# A minibinder against the thioesterase YbgC

The target is the acyl-CoA thioester hydrolase YbgC from Alphaproteobacteria: MKKIHCSDFTVFYEDTDSTGFSYHTSYLKFAERARSKMLIDSFPDIVSKINLKTHFFVIREINVEYFKPAFLFDNLIISTFFVRNQMASFHLQHNVLRDKTLLCKIKVKLVWIDAESKLPLRLPSDLISRFKLMEVV

The starting design is a 75-residue minibinder: MIYVSIRASGDNVLIVLRFRDDDGFPQVIRMRFYNFRELRERDWREALARIARRVLRFMIGEVDEDDIPWSFERS

Here is the predicted structure of the unmutated complex.
């Protein structure tokens, strides 16, 4: 399992309750933004298909491990890892860190979907090829 | 069809959410909490239920809570 992308986020008021603790949903939002940034940075052809609304990813499964809270104005780093894939789906792991401390680990299964039929499609071969090359690092 | 299971053991919690998204795709969210000190509070069931509800609303919007089959277990 290798890091394929890294993003940073600041915890703001919209992400926290009145006591300054980050909502548990805020980690899911940060992970989604990190995942989207990875697609934008590395997969313009896939982003184009999503923008044309001919294709999209659906999250099928989320497994989250909450270890420690995040607080208002924390600077978080989200490291994204490629885990494995099947024909129409792939698995990523997002590690949410403050400095070098792991706050939250998020595993997601995404499925590539035809927007008209709503049926799963085989993953683009360049997506998998790219992930496997990144995995070597 | 929404299902929520909340299981606590020692200071550890597992919340499992099963539901369908807006497009009808079935989804599962498993949330594990380690050293969750609010389990020592008298109202720990409500504290965990609030977390589960917030995640459900984030994922699928408004939820009729009368239709949620809750399962709470502590060991």
């Amino acid at each position: 399992m290798k890091k394929i992308h890294c993003s940073d986020f600041t915890v703001f008021y919209e992400d926290t309750d009145s006591t300054g603790f980050s909502y548990h949903t805020s980690y899911l939002k940060f992970a989604e933004r990190a995942r989207s940034k990875m697609l934008i940075d590395s997969f313009p052809d896939i982003v184009s298909k999503i923008n044309l609304k001919t294709h999209f990813f659906v999250i099928r499964e989320i497994n989250v491990e909450y270890f420690k809270p995040a607080f208002l104005f924390d600077n978080l780093i989200i490291s994204t890892f490629f885990v494995r894939n099947q024909m129409a789906s792939f698995h990523l792991q997002h590690n949410v860190l403050r400095d070098k401390t792991l706050l939250c680990k998020i595993k997601v299964k995404l499925v590539w979907i035809d927007a008209e039929s709503k049926l799963p499609l085989r993953l683009p071969s360049d997506l998998i090829s790219r992930f496997k090359l990144m995995e070597v690092v | 069809m929404i299902y929520v299971s909340i299981r606590a053991s020692g200071d550890n919690v597992l919340i499992v959410l099963r539901f369908r998204d807006d497009d009808g795709f079935p989804q599962v969210i498993r949330m594990r909490f380690y050293n969750f000190r609010e389990l020592r509070e008298r109202d720990w069931r409500e504290a965990l239920a609030r977390i589960a509800r917030r995640v459900l609303r984030f994922m699928i919007g408004e939820v009729d809570e009368d239709d949620i089959p809750w399962s709470f277990e502590r060991s």

The site centres on a target strand that includes Ile59 through Tyr66, and the binder's third strand pairs with it through backbone hydrogen bonds. On one side, the binder's helix meets the target's His24, Thr25, Leu28 and Lys29. Near the start of the paired strand, binder Phe25 rests against the target's Phe56, Val58, Ile113 and Lys118.

All structures here are computer models, and every effect on binding is predicted from them rather than measured. Each mutant is compared with the parent sequence, meaning the best design up to that point.

## The paired strand and its surroundings

Is V28L/R32H/M59I an improvement over the starting design? No, it is predicted to be a step backward. Binder positions 28 and 32 keep their backbone bonds to the target strand, His32 lies against target Glu65 as the arginine did, and position 59 still only grazes target Ile62. The contacts do not explain the loss.

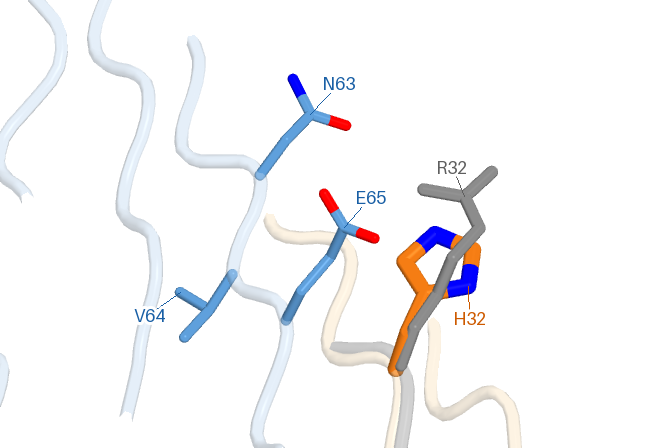
R32H beside target Asn63, Val64 and Glu65, with the old side chain gray, the new one orange and the target's residues blue. Dashes in these pictures mark polar contacts in a single prediction; some don't hold up in repeat predictions, and the text doesn't count them.

What does Q27V do to binding? It enhances predicted binding. Binder Gln27 lay against target Ile59 and hydrogen-bonded to its backbone, whereas valine only brushes Ile59 and Arg60. Elsewhere, binder Met59 settles against target Ile62. Why would giving up a hydrogen bond help? Valine branches at its beta carbon and favors strand geometry, so it may steady the pairing strand. This mutant becomes the parent sequence.

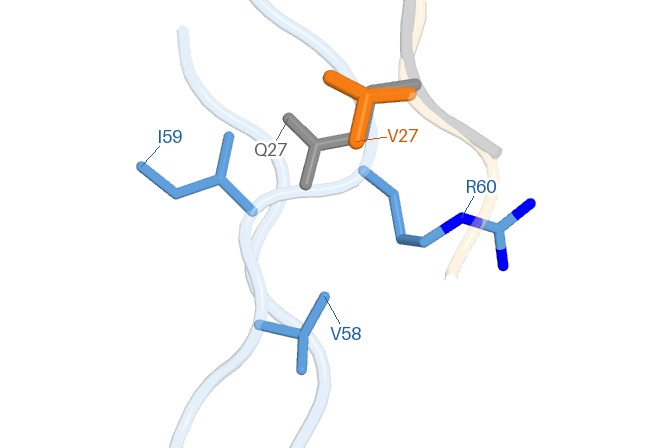
Q27V with target Val58, Ile59 and Arg60.

Does D23E leave the binder better or worse off? Neither; modelled binding looks about equal. In this binder loop, either acid forms a salt bridge with target Lys118. The longer glutamate also reaches target Phe56, to no evident benefit, so Asp23 stays.

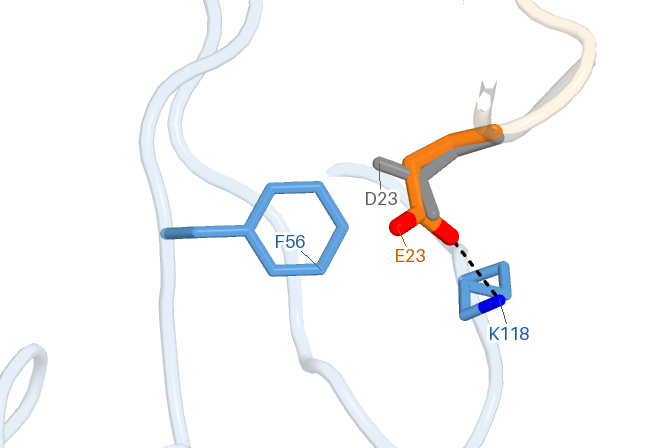
D23E with target Phe56 and Lys118.

Does V27E/Y34W/F58E improve on the parent sequence? No, the prediction is a setback. Binder Glu27 leans on target Ile59, while Trp34 keeps the tyrosine's hydrogen bonds and its contact with target Phe67 but stops packing against Glu65. In the binder's helix, Glu58 trades phenylalanine's contact with target Leu28 for one with Thr25 and a salt bridge to Lys29. Binder Met59 also leaves target Ile62. Lost nonpolar contact may outweigh the new charge pair, though no single change can be blamed.

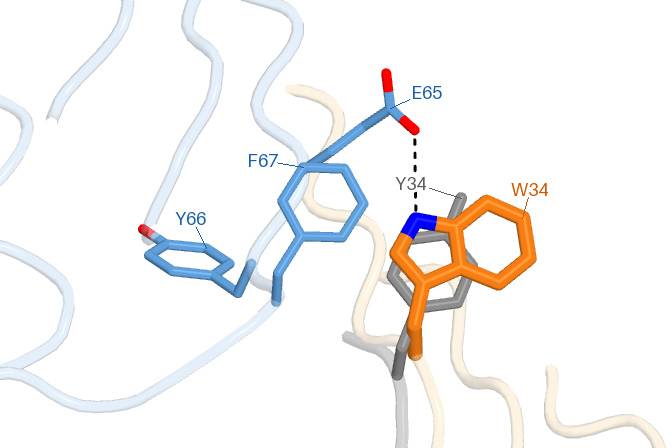
Y34W with target Glu65, Tyr66 and Phe67.

How does R30M affect binding? It leaves predicted binding unchanged. Like arginine, methionine at this binder position lies against target Asn63 and keeps the backbone bonds to Ile62 and Val64. The positive charge appears dispensable, but the parent sequence stands.

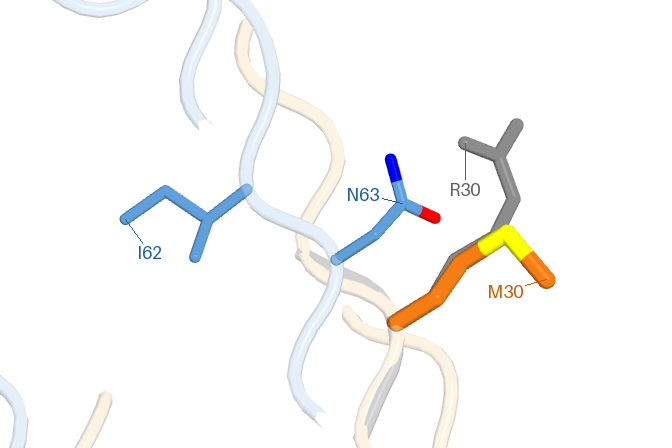
R30M with target Ile62 and Asn63.

## The helix face and the middle of the strand

Is binding better or worse with P26F/L39F/F58Y? Worse, in the model. Binder Phe26 still lies against target Arg60 but lacks the backbone hydrogen bond that Pro26 made to it, and neighbouring Phe25 loses target Phe56 and Ile113. Binder Tyr58 covers target Leu28 and Lys29 as before, and position 39 has no lasting contact. A disturbed start to the binder's strand is a plausible cause, although these changes are not tested apart.

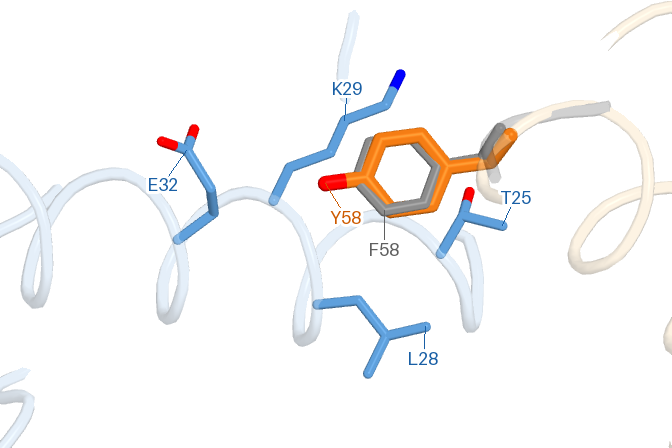
F58Y with target Thr25, Leu28, Lys29 and Glu32.

Is M31L/I51T/P69D a step forward? No, it is predicted to be on par. Leu31, in the binder's strand, adds target Val64 to the methionine's contact with Tyr66. Thr51, in the helix, meets target His24 as isoleucine did, and position 69 stays clear of the target. Much the same surface remains covered, and none of these changes is kept.

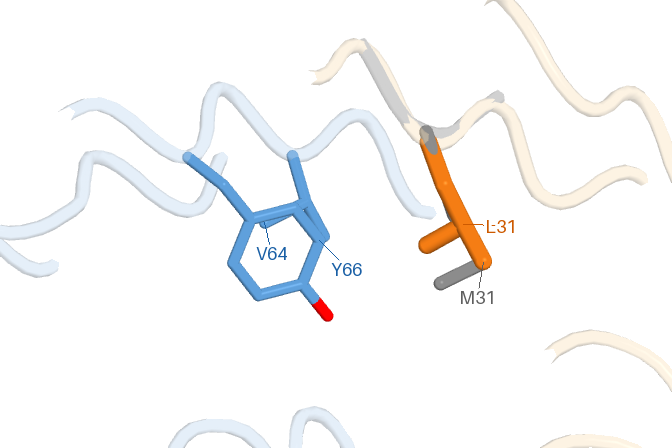
M31L with target Val64 and Tyr66.

What happens to binding with D21G/D23E/M31L? The computed result is unchanged. Binder Gly21 gives up a faint contact with target Val58, and Leu31 again reaches Val64. Binder Glu23 keeps its salt bridge and lies against target Phe56 and Lys118, just the residues that binder Phe25 now lets go. One side chain may be standing in for the other.

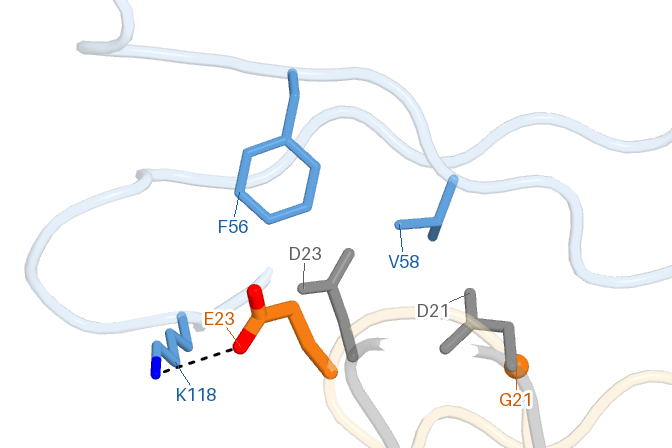
D23E and D21G with target Phe56, Val58 and Lys118.

Does V27Q/M31A/E46R bind better or worse than the parent sequence? Worse, by prediction. Binder Gln27 regains its hydrogen bond to the backbone of target Ile59, but this undoes the earlier favorable change. Ala31 is too short to do more than graze target Val64 and Tyr66, and position 46 makes no lasting contact. Both the reversion and the thinner packing could contribute.

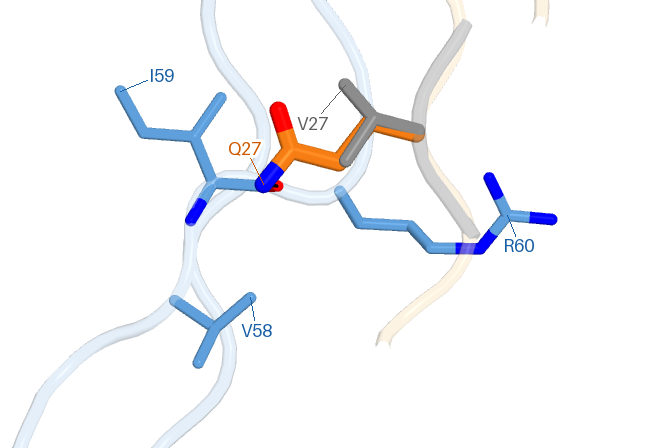
V27Q with target Val58, Ile59 and Arg60.

## Around the target's Phe56 and Leu28

Is D23W an improvement? No, it comes out level in the model. The binder loses its salt bridge to target Lys118, and the tryptophan instead rests on that lysine and Phe56. Either the new packing compensates, or the charge pair was worth little, as is common for exposed salt bridges. Asp23 remains.

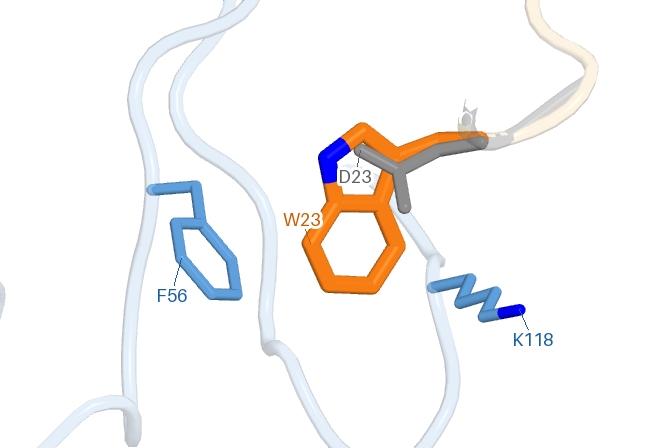
D23W with target Phe56 and Lys118.

What is the effect of F25P/V28I/R54Q? It impairs predicted binding. Binder Phe25 spanned target Phe56, Val58, Ile113 and Lys118, while proline meets only Arg60, and the Asp23 salt bridge disappears too. Binder Ile28 preserves the strand pairing, but Gln54 scarcely reaches target Tyr23 and Thr25, where arginine lay. Uncovering the hydrophobic patch seems the likeliest cost, though it is not isolated.

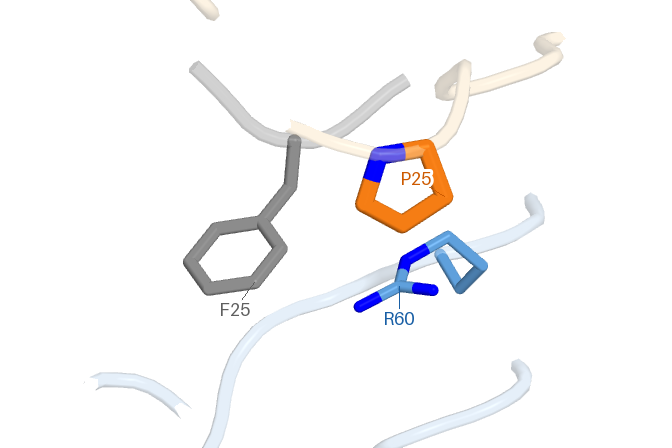
F25P with target Arg60, the old binder laid onto the new pose.

Does V13A/V28T/F58L leave binding better or worse? Better, according to the prediction. Binder Leu58 fits against target Thr25 as well as Leu28 and Lys29, where the parent's phenylalanine met only the latter pair. Binder Thr28 keeps its backbone bonds to target Arg60 and Ile62, position 13 is away from the interface, and Met59 loses its contact with target Ile62. Leucine may suit this surface better than a flat ring, but the credit belongs to the set. All three changes enter the parent sequence.

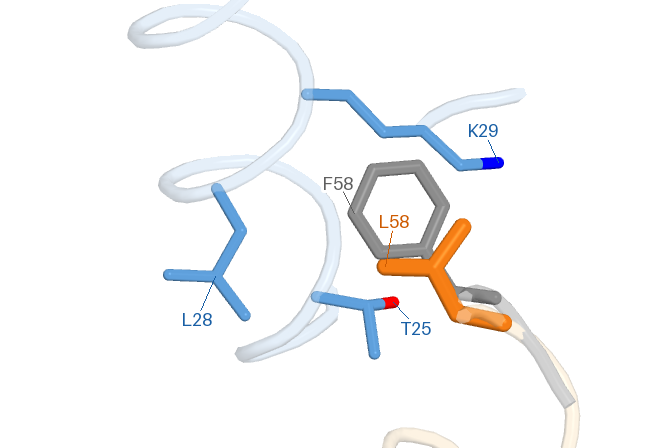
F58L with target Thr25, Leu28 and Lys29.

Does D23E improve on this new parent sequence? No, predicted binding is again on par. The binder's glutamate keeps the salt bridge to target Lys118 and adds contact with Phe56, so the acid's length seems to matter little.

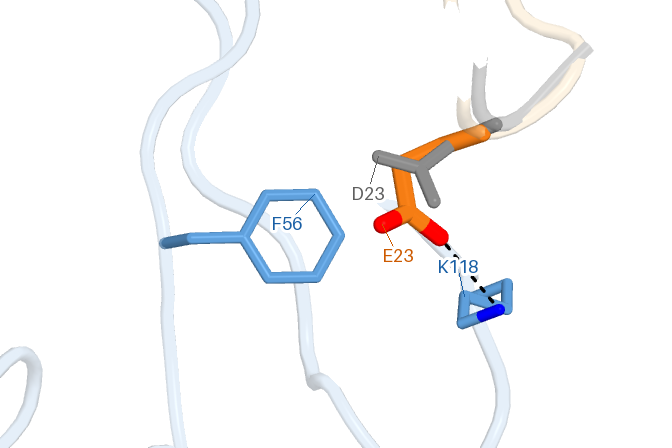
D23E in the new parent sequence, with target Phe56 and Lys118.

What does F25A/F33H/F36I do? It weakens binding in the model. Binder Ala25 leaves the patch around target Phe56 and merely brushes Arg60, and Pro26 loses its backbone bond to that arginine. Binder His33 retains phenylalanine's contacts with target His24 and Tyr66 and adds a hydrogen bond to His24, while Ile36 drops a faint contact with it. The missing ring at position 25 is again a suspect.

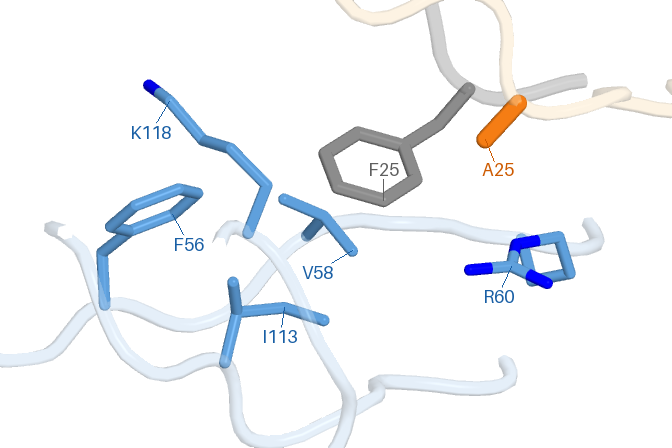
F25A with target Phe56, Val58, Arg60, Ile113 and Lys118.

## Along the strand and beyond

Is the binder better or worse with Y34R? Neither; the predictions are about equal. At the far end of the binder's strand, arginine turns tyrosine's hydrogen bond with target Glu65 into a salt bridge. It still lies along Glu65 and Phe67 and pairs with the Tyr66 backbone. Either long side chain with a polar tip seems to serve, and Tyr34 stays.

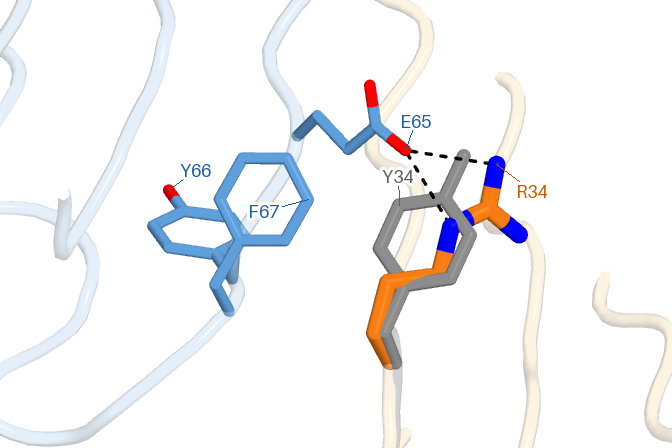
Y34R with target Glu65, Tyr66 and Phe67.

Is M31L an advance when made alone? No, it is predicted to match the parent sequence. The binder's leucine touches target Val64 as well as Tyr66, yet it is similar to methionine in bulk and hydrophobicity, which may be what counts here.

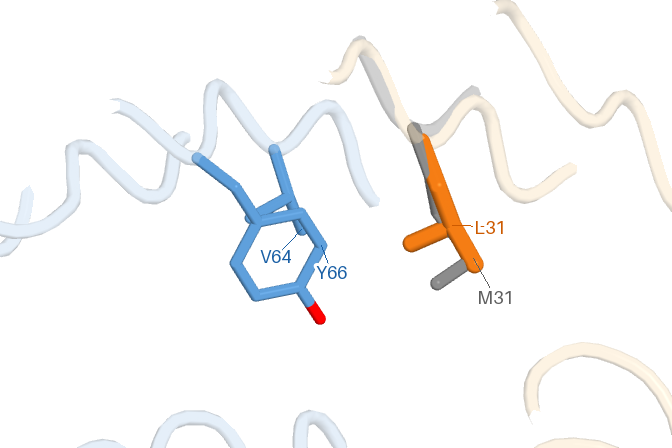
M31L with target Val64 and Tyr66.

How does V27L/R30F/R54K alter binding? Predicted binding stays where it was. Binder Leu27 now lies across target Ile59, Arg60 and Glu61, and Phe30 adds contact with Glu61 and Asn63 while keeping its backbone bonds. Binder Lys54 leaves target Tyr23 and Thr25 for a salt bridge with Asp17, and binder Asp23 loses its bridge to Lys118. Gains and losses may cancel, and the mutant is not adopted.

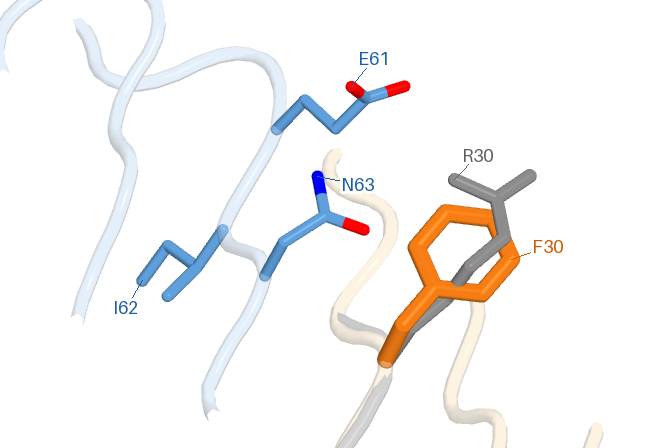
R30F with target Glu61, Ile62 and Asn63.

Does the F25N/M31F/F33Y mutant hold the target more or less tightly than the parent sequence? Less tightly, as modelled. Small, polar Asn25 on the binder only skims target Val58 and leaves the rest of that patch. Binder Phe31 shifts from target Tyr66 to Leu28 and Val64, while binder Val55 loses target Leu28. Binder Tyr33 adds a hydrogen bond to target His24, which evidently cannot offset the losses.

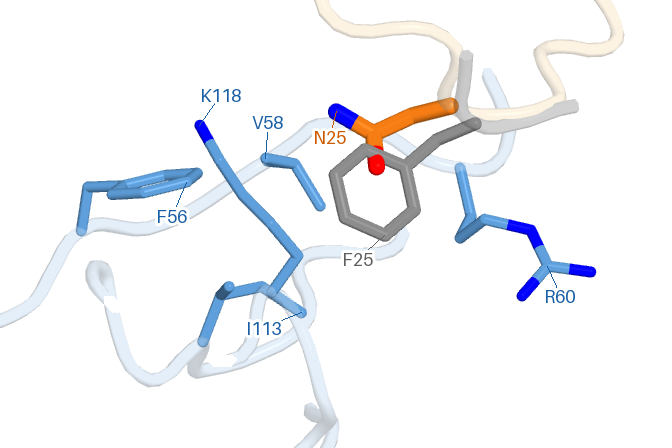
F25N with target Phe56, Val58, Arg60, Ile113 and Lys118.

Is M1G an improvement? No, its predicted binding is on par. Neither methionine nor glycine at the binder's N-terminus has a lasting contact with the target, so the parent sequence stands.

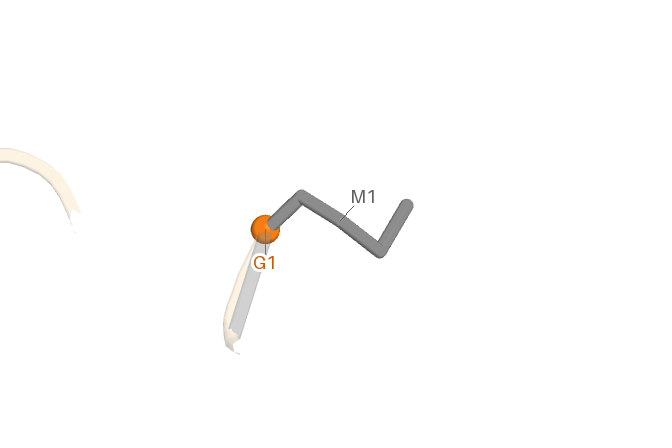
M1G, with no target residue close enough to be drawn.

## What the target wants

The best design carries V13A/Q27V/V28T/F58L. It is predicted to bind better than the starting design, and its interface is modelled with confidence: MIYVSIRASGDNALIVLRFRDDDGFPVTIRMRFYNFRELRERDWREALARIARRVLRLMIGEVDEDDIPWSFERS

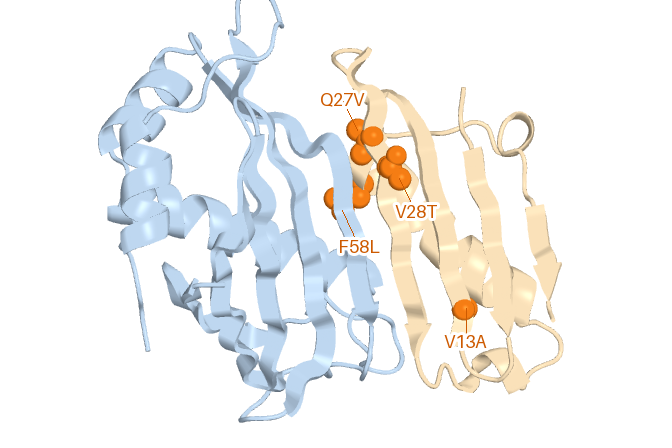
The whole final complex, with the target pale blue, the binder pale orange and the side chains that differ from the start as orange spheres.

The predictions favor a binder strand, positions 26 to 34, whose backbone pairs with target Arg60, Ile62, Val64 and Tyr66. Along it, valine beats glutamine at 27, and methionine or leucine suits 31, facing target Tyr66. Binder Ile29 covers target Ile62, and Phe33 covers His24 and Tyr66. There is more freedom at 30, and 34 accepts tyrosine or arginine beside target Glu65.

They also favor hydrophobic cover on either flank: binder Phe25 on target Phe56, Val58 and Ile113, and binder Val55 and Leu58 on target Thr25 and Leu28. Binder position 23 tolerates either acid or tryptophan.

The changes to avoid are small or polar replacements for binder Phe25, loss of Pro26, alanine at 31, and glutamate or tyrosine at 58, although each appears only alongside other changes. Above all, an added hydrogen bond or salt bridge is no guarantee of better predicted binding, especially when nonpolar packing is lost with it.